The site on this bacterial CoA-binding protein posed a problem of mixed chemistry. Small alanines and glycines, an isoleucine and a valine offered nonpolar surface, but arginines, glutamines and a glutamate lay among them. A binder had to cover the greasy parts while accommodating the charged and polar groups beside them.

Target sequence: MDNVERILREFRTIAVVGLSRDPSKAAHAIPARMQRAGFRIIPVNPHVESVLGEKSYASLEAVPFSVEVVLVFRPSEEAAAVAKEAVALGAKALWLQQGITSPEARTLAEAAGMLYVEDRCIGVERAAHGVVKS

Starting minibinder: MTAEEKVIEIAKKNYPEAYELYEKVMNSPDYTPSQRQLVEDKFFDAVEEKDPEAFKNFLRKNILK

Folding the sequences together gives this model.
């Protein structure tokens, strides 16, 4: 079982770094569909107070509870910094959304024992694997 | 064959009109990578839900002008 399928089947709590409140953006629509499928979405965006009916946190460090997956909708050059925060938080997986890659983020995540995915759309992968959380 | 490729095969066979529209957007330089990402997500959702009309309506309302 590859990391994509493992992450989708094993975890349900996703902190989304760069979640947009603009419903016309992929960075909103994709997390919204993950939430509809039963994943718990924790928005992380310092410019948004709430979105998808959830409180938004200014940073991963500010999240006061455990998260399993860190999903990144930020430019590739920011991914390594997010990876460091995800490691410090004790996240189990780091997922860089479609179009986002970082050799450094991969090295950091894998060295910490995290499952790592980059350049894949989590919404497409969820639908393709038929994963639903109840 | 990947899970994504299996879904595309299903769509080509069962929803050829929706698949044709999907491919047109995905292969056109007129759309941004962000738009293509959104369209792909909606397409896979519609195939999962067996609702190709939802995808076509989404495109008309939000992507195709």

None of these binders was ever made or assayed, so every structure and outcome is computed rather than measured.

The starting design met the target with its first and third helices. Each variant carried one edit to the incumbent, the best design up to that point, and was judged against it.

## Variant 1: Gln37Met

Gln37, in the binder's third helix, lay against target Ala26, Ile30, Gln97 and Gln98, and hydrogen-bonded to Gln97. Gln37Met was expected to strengthen the complex greatly, and it was carried forward. Methionine gave up the hydrogen bond and the Ala26 contact but kept the rest. A flexible nonpolar chain probably suited this spot better than an amide, whose hydrogen bond may not have repaid the cost of shedding water.

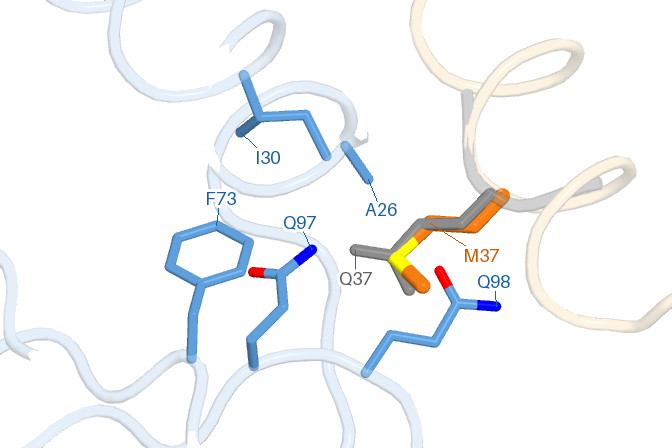
Gln37Met near target Ala26, Ile30, Gln97 and Gln98, with the old side chain gray, the new one orange and target residues blue. In every panel, a dashed line is a polar contact in that particular model; a bond that most other predictions lack is treated as absent in the text.

## Variant 2: Asp45Val

Two turns along the helix, binder Asp45 rested against target Arg33 and formed a salt bridge with it. Asp45Val was predicted to weaken binding severely and was dropped. The variant could not be placed reliably on the target, so its contacts were unknown. The likeliest explanation was that valine left Arg33 without an important countercharge.

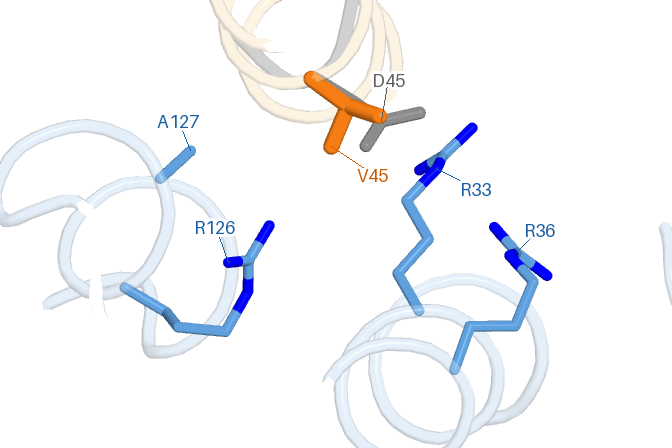
Asp45Val laid onto the earlier design's pose, near target Arg33, Arg36 and Arg126.

## Variant 3: Leu38Ile

Leu38, also in the third helix, touched only target Ala26. Leu38Ile made for a better predicted binder and joined the incumbent. Isoleucine reached Lys25 as well, while binder Asp41 gained contact with target Gly123 and binder Asp45 a salt bridge with Arg126. The altered branching may have settled the helix a little differently in this design.

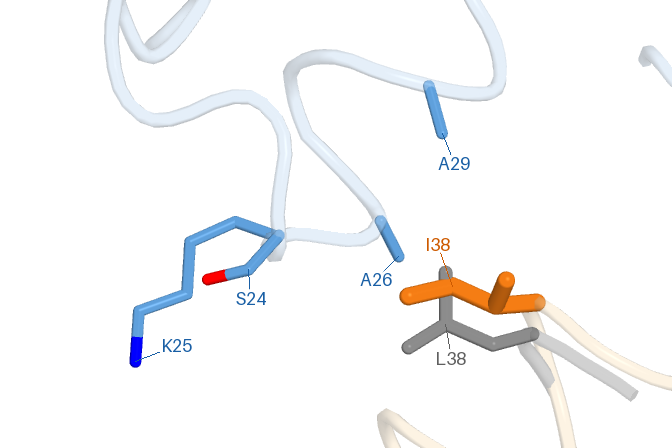
Leu38Ile beside target Lys25 and Ala26.

## Variant 4: Asp41Phe

Binder Asp41 sat against target Ile30, Arg33 and Gly123, with a salt bridge to Arg33. With Asp41Phe the complex was expected to be much stronger, and the edit was kept. The ring held those neighbors and added Ala29. Binder Glu48 and Glu49 now formed salt bridges with Arg33, although Met37 lost touch with Ile30, and Ile38 with Lys25. The aspartate had apparently occupied a largely nonpolar patch, which phenylalanine could cover while other acids looked after the arginine.

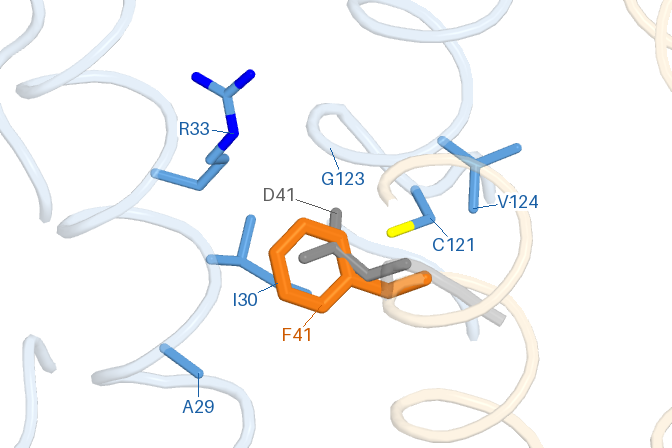
Asp41Phe among target Ala29, Ile30, Arg33 and Gly123.

## Variant 5: Glu4Thr

In the binder's first helix, Glu4 formed a salt bridge with target Arg120 and touched Ala128, but also lay near the like charge of Glu125. Glu4Thr was expected to leave binding about as it was, and the incumbent stayed. Threonine only grazed Val124, Glu125 and Ala128. Losing an attraction and a repulsion together may have come out even.

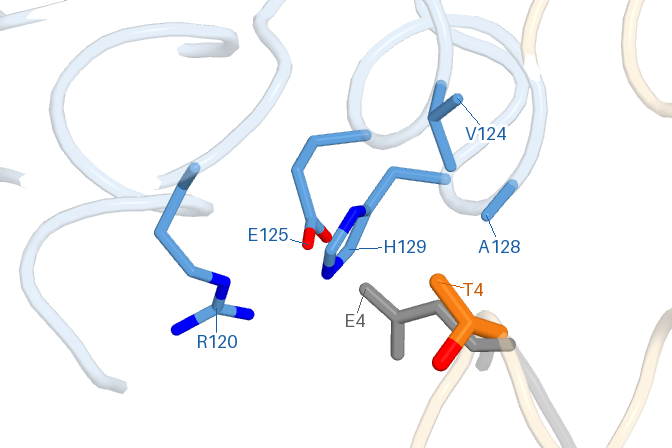
Glu4Thr near target Arg120, Val124, Glu125 and Ala128.

## Variant 6: Phe41His

The incumbent's Phe41 covered target Ala29, Ile30, Arg33 and Gly123. Phe41His gave a worse predicted binder and was set aside. Histidine lost Ala29 and kept the others, and a salt bridge between binder Asp45 and target Arg126 did not compensate. A smaller, more polar ring was presumably a poorer match for the nonpolar patch.

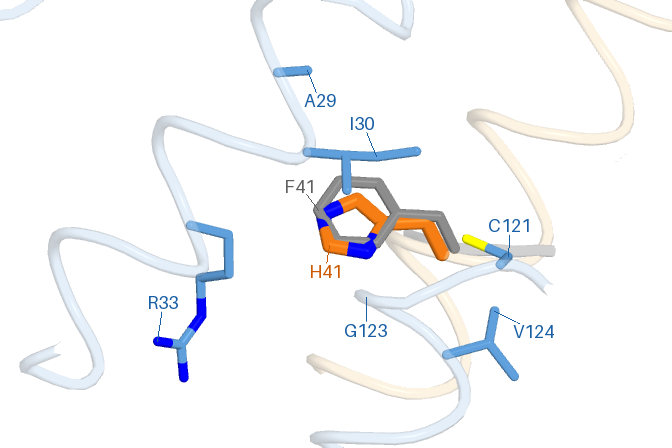
Phe41His among target Ala29, Ile30, Arg33 and Gly123.

## Variant 7: Asp45Glu

Binder Asp45 was still nestled against target Arg33 and paired with its charge. Asp45Glu was expected to leave the complex essentially unchanged and was not adopted. Glutamate preserved the Arg33 interaction and reached Arg36 for a further salt bridge, to no evident benefit. Set beside the valine result, this suggested that the negative charge mattered more than the length of the chain carrying it.

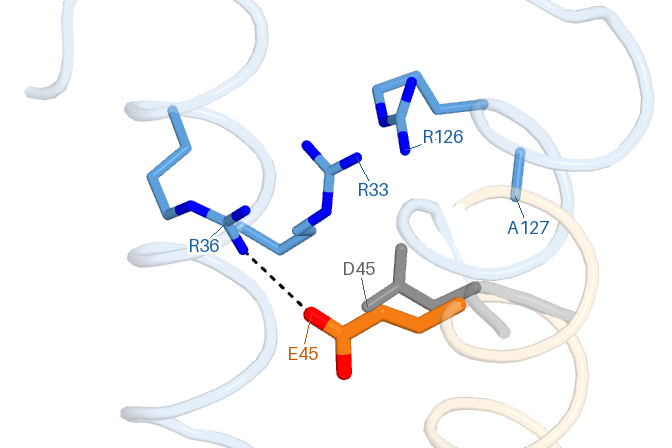
Asp45Glu near target Arg33 and Arg36.

## Variant 8: Ile8Leu

Ile8, in the binder's first helix, had no consistent contact with the target. Ile8Leu made no real difference to predicted binding, so isoleucine remained. Leucine also stayed clear of the target, and an exchange of similar side chains away from the interface probably had little to act on.

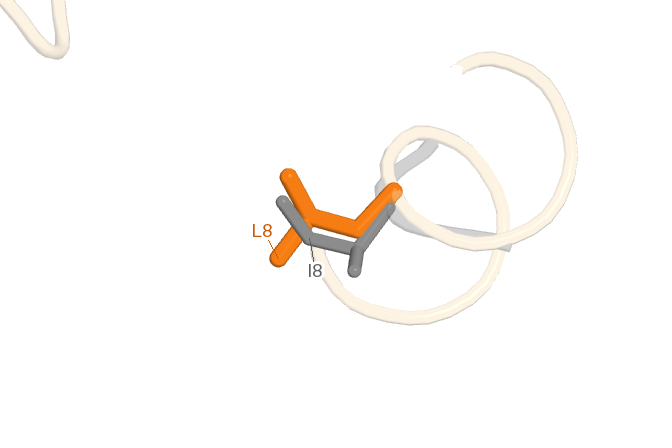
Ile8Leu, with no target residue close enough to be drawn.

## Variant 9: Ile38Leu

Binder Ile38 by now touched only target Ala26, and this edit restored the original residue. Ile38Leu made for an equivalent binder in the prediction, and the incumbent kept isoleucine. Leucine made the same Ala26 contact. Isoleucine's earlier advantage therefore seemed to depend on context, perhaps fading when Phe41 arrived and the Lys25 contact disappeared.

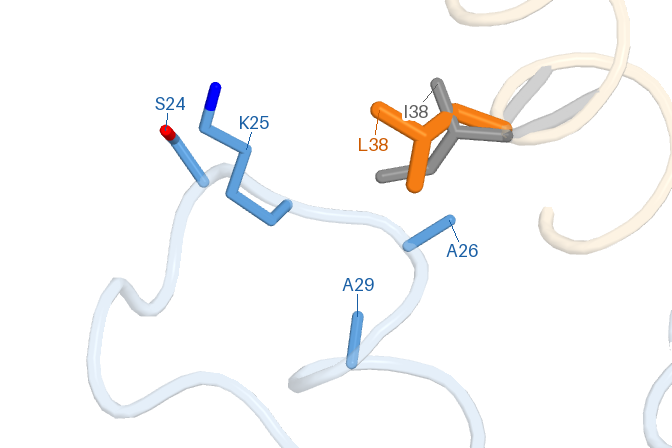
Ile38Leu beside target Lys25 and Ala26.

## Variant 10: Ala3Pro

Ala3, near the start of the binder's first helix, lay against target Ala128 and His129. Ala3Pro was expected neither to strengthen nor to weaken the complex appreciably, and was not taken up. Proline touched the same residues. It is often tolerated in the first turn of a helix, where no backbone amide hydrogen is needed for helical bonding, and that likely applied here.

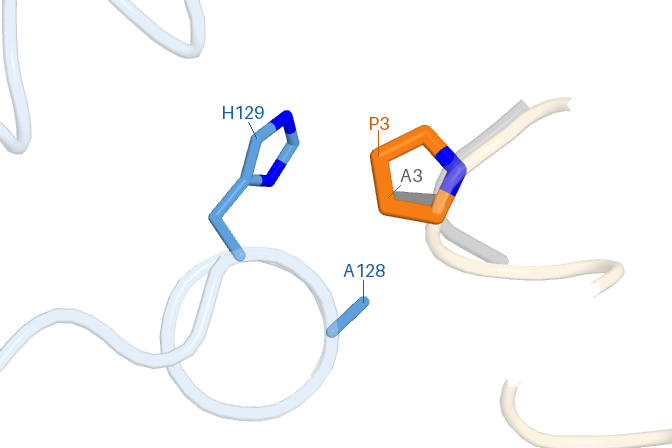
Ala3Pro against target Ala128 and His129.

## Variant 11: Phe41Leu

Binder Phe41, spanning target Ala29, Ile30, Arg33 and Gly123, was next exchanged for an aliphatic residue. Phe41Leu was predicted to leave binding much the same, and phenylalanine stayed. Leucine covered the same patch. Nearby, binder Ser34 hydrogen-bonded to the backbone of target Ala26, Met37 traded Gln97 for Ala26, and Ile38 regained Lys25. With aspartate and histidine both faring worse, the position seemed to need hydrophobic bulk, whether aromatic or not.

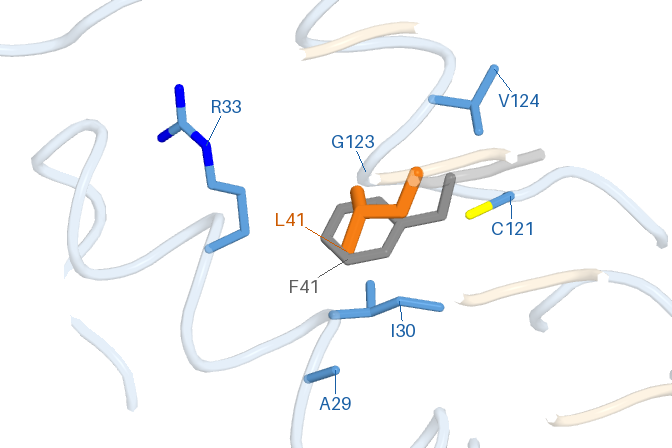
Phe41Leu among target Ala29, Ile30, Arg33 and Gly123.

## Variant 12: Asp45Lys

This edit reversed the charge of binder Asp45, the salt-bridge partner of target Arg33. Asp45Lys produced a far worse predicted binder and was discarded. No trustworthy binding arrangement emerged. Lysine would both remove the salt bridge and bring positive charge toward the arginines, which fitted the inference that this position needed an acid.

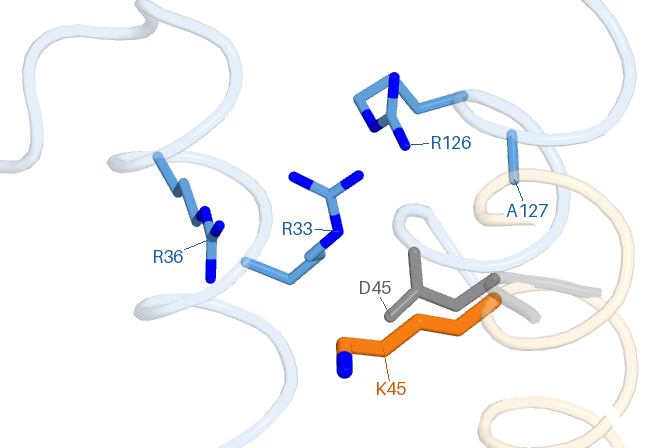
Asp45Lys laid onto the earlier design's pose, near target Arg33, Arg36 and Arg126.

## Variant 13: Glu4Gln

Binder Glu4 still touched target Ala128 and sat between the attraction of Arg120 and the repulsion of Glu125. With Glu4Gln the complex was expected to be about as stable as before, and the incumbent stood. Glutamine lost the salt bridge, but hydrogen-bonded to Glu125 and leaned on Val124. As with threonine, the charge appeared dispensable between oppositely charged neighbors.

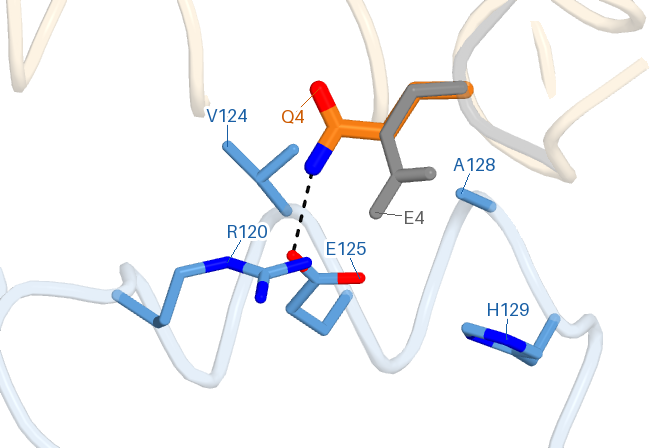
Glu4Gln near target Arg120, Val124 and Glu125.

## Variant 14: Glu48Arg

Farther along the third helix, binder Glu48 formed salt bridges with target Arg33 and Arg126 and touched Ala127. Glu48Arg was expected to weaken binding and was not retained. Arginine moved over to Ala128 and Gly130, hydrogen-bonding to the Ala128 backbone. Elsewhere, binder Ser34 bonded to the Ala26 backbone and Met37 reached Ile30 and Cys121, while Asp45 no longer nestled against Arg33. The new contacts apparently could not make up for the lost charge pairing.

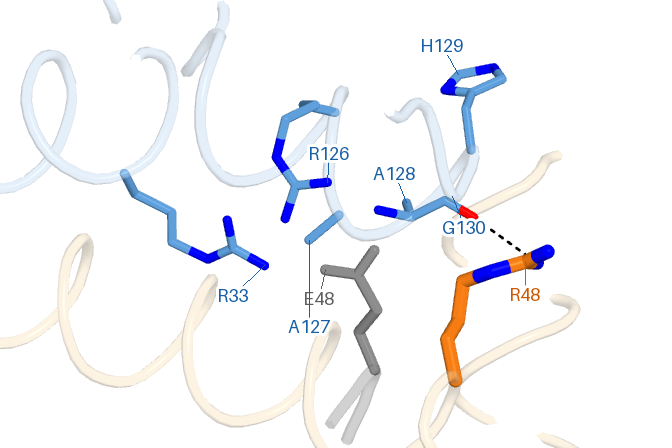
Glu48Arg near target Arg33, Arg126, Ala128 and Gly130.

## Variant 15: Glu49Trp

The neighboring Glu49 met the target only through a salt bridge with Arg33. Glu49Trp made for a much poorer predicted binder and was dropped. Tryptophan lay against Arg33, and binder Asp45 gained a salt bridge with target Arg126. Aromatic rings can stack well with arginine, but here the lost charge or the added bulk seemed to outweigh that.

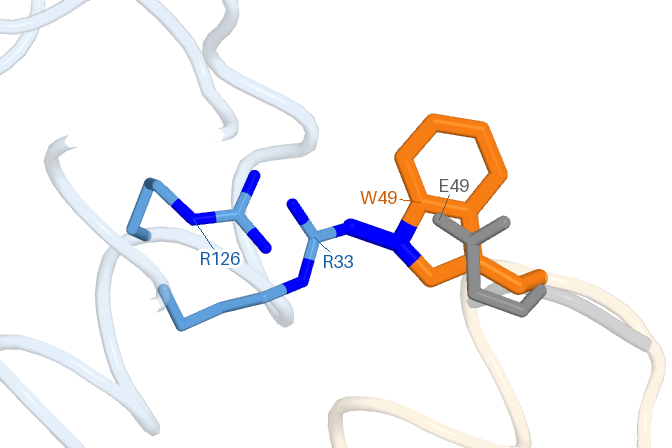
Glu49Trp beside target Arg33 and Arg126.

## Variant 16: Phe44Val

Phe44, in the binder's third helix, covered target Val124 and Ala128. Phe44Val was expected to weaken the complex greatly, and phenylalanine was kept. Valine still touched both and added Ala127, and binder Asp45 again paired with target Arg126, so the contacts alone did not explain the loss. Valine probably buried much less surface, and its β-branching is also less favorable in a helix.

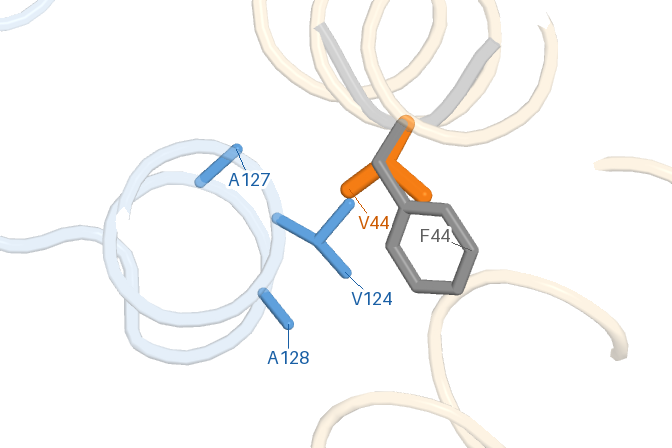
Phe44Val against target Val124, Ala127 and Ala128.

## The resulting design

The best design overall was variant 4, which combined Gln37Met, Leu38Ile and Asp41Phe. It was predicted to bind far better than the starting design, with a confidently modelled interface.

Final sequence: MTAEEKVIEIAKKNYPEAYELYEKVMNSPDYTPSQRMIVEFKFFDAVEEKDPEAFKNFLRKNILK

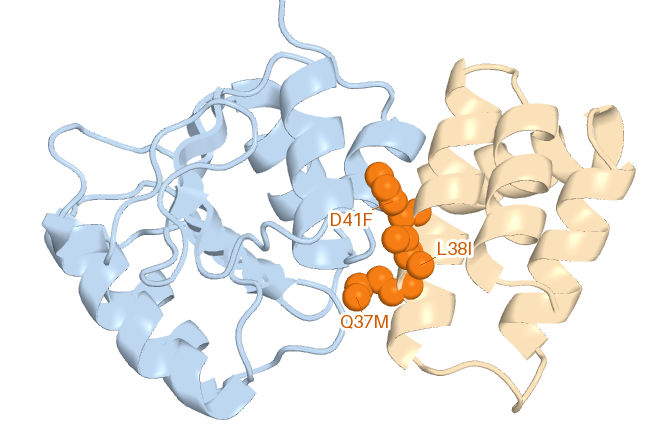
The final complex, with the target pale blue, the binder pale orange and the side chains that differ from the start as orange spheres.

## What the target wanted

The predictions favored a third helix with nonpolar side chains followed by an acidic stretch. Methionine suited binder position 37, against target Gln97 and Gln98. Position 41 wanted a large hydrophobe over Ala29, Ile30 and Gly123, with phenylalanine and leucine serving about equally, and position 44 preferred phenylalanine over Val124 and Ala128. Beyond these, the predictions favored aspartate or glutamate at 45 and glutamates at 48 and 49, all facing target Arg33, with Glu48 also reaching Arg126.

Binder positions 3, 4 and 8 tolerated the edits tried, and position 38 took isoleucine or leucine once Phe41 was present. The changes to avoid, by these predictions, were a polar or charged residue at 41, a small side chain at 44, and loss or reversal of the negative charge at 45, 48 or 49.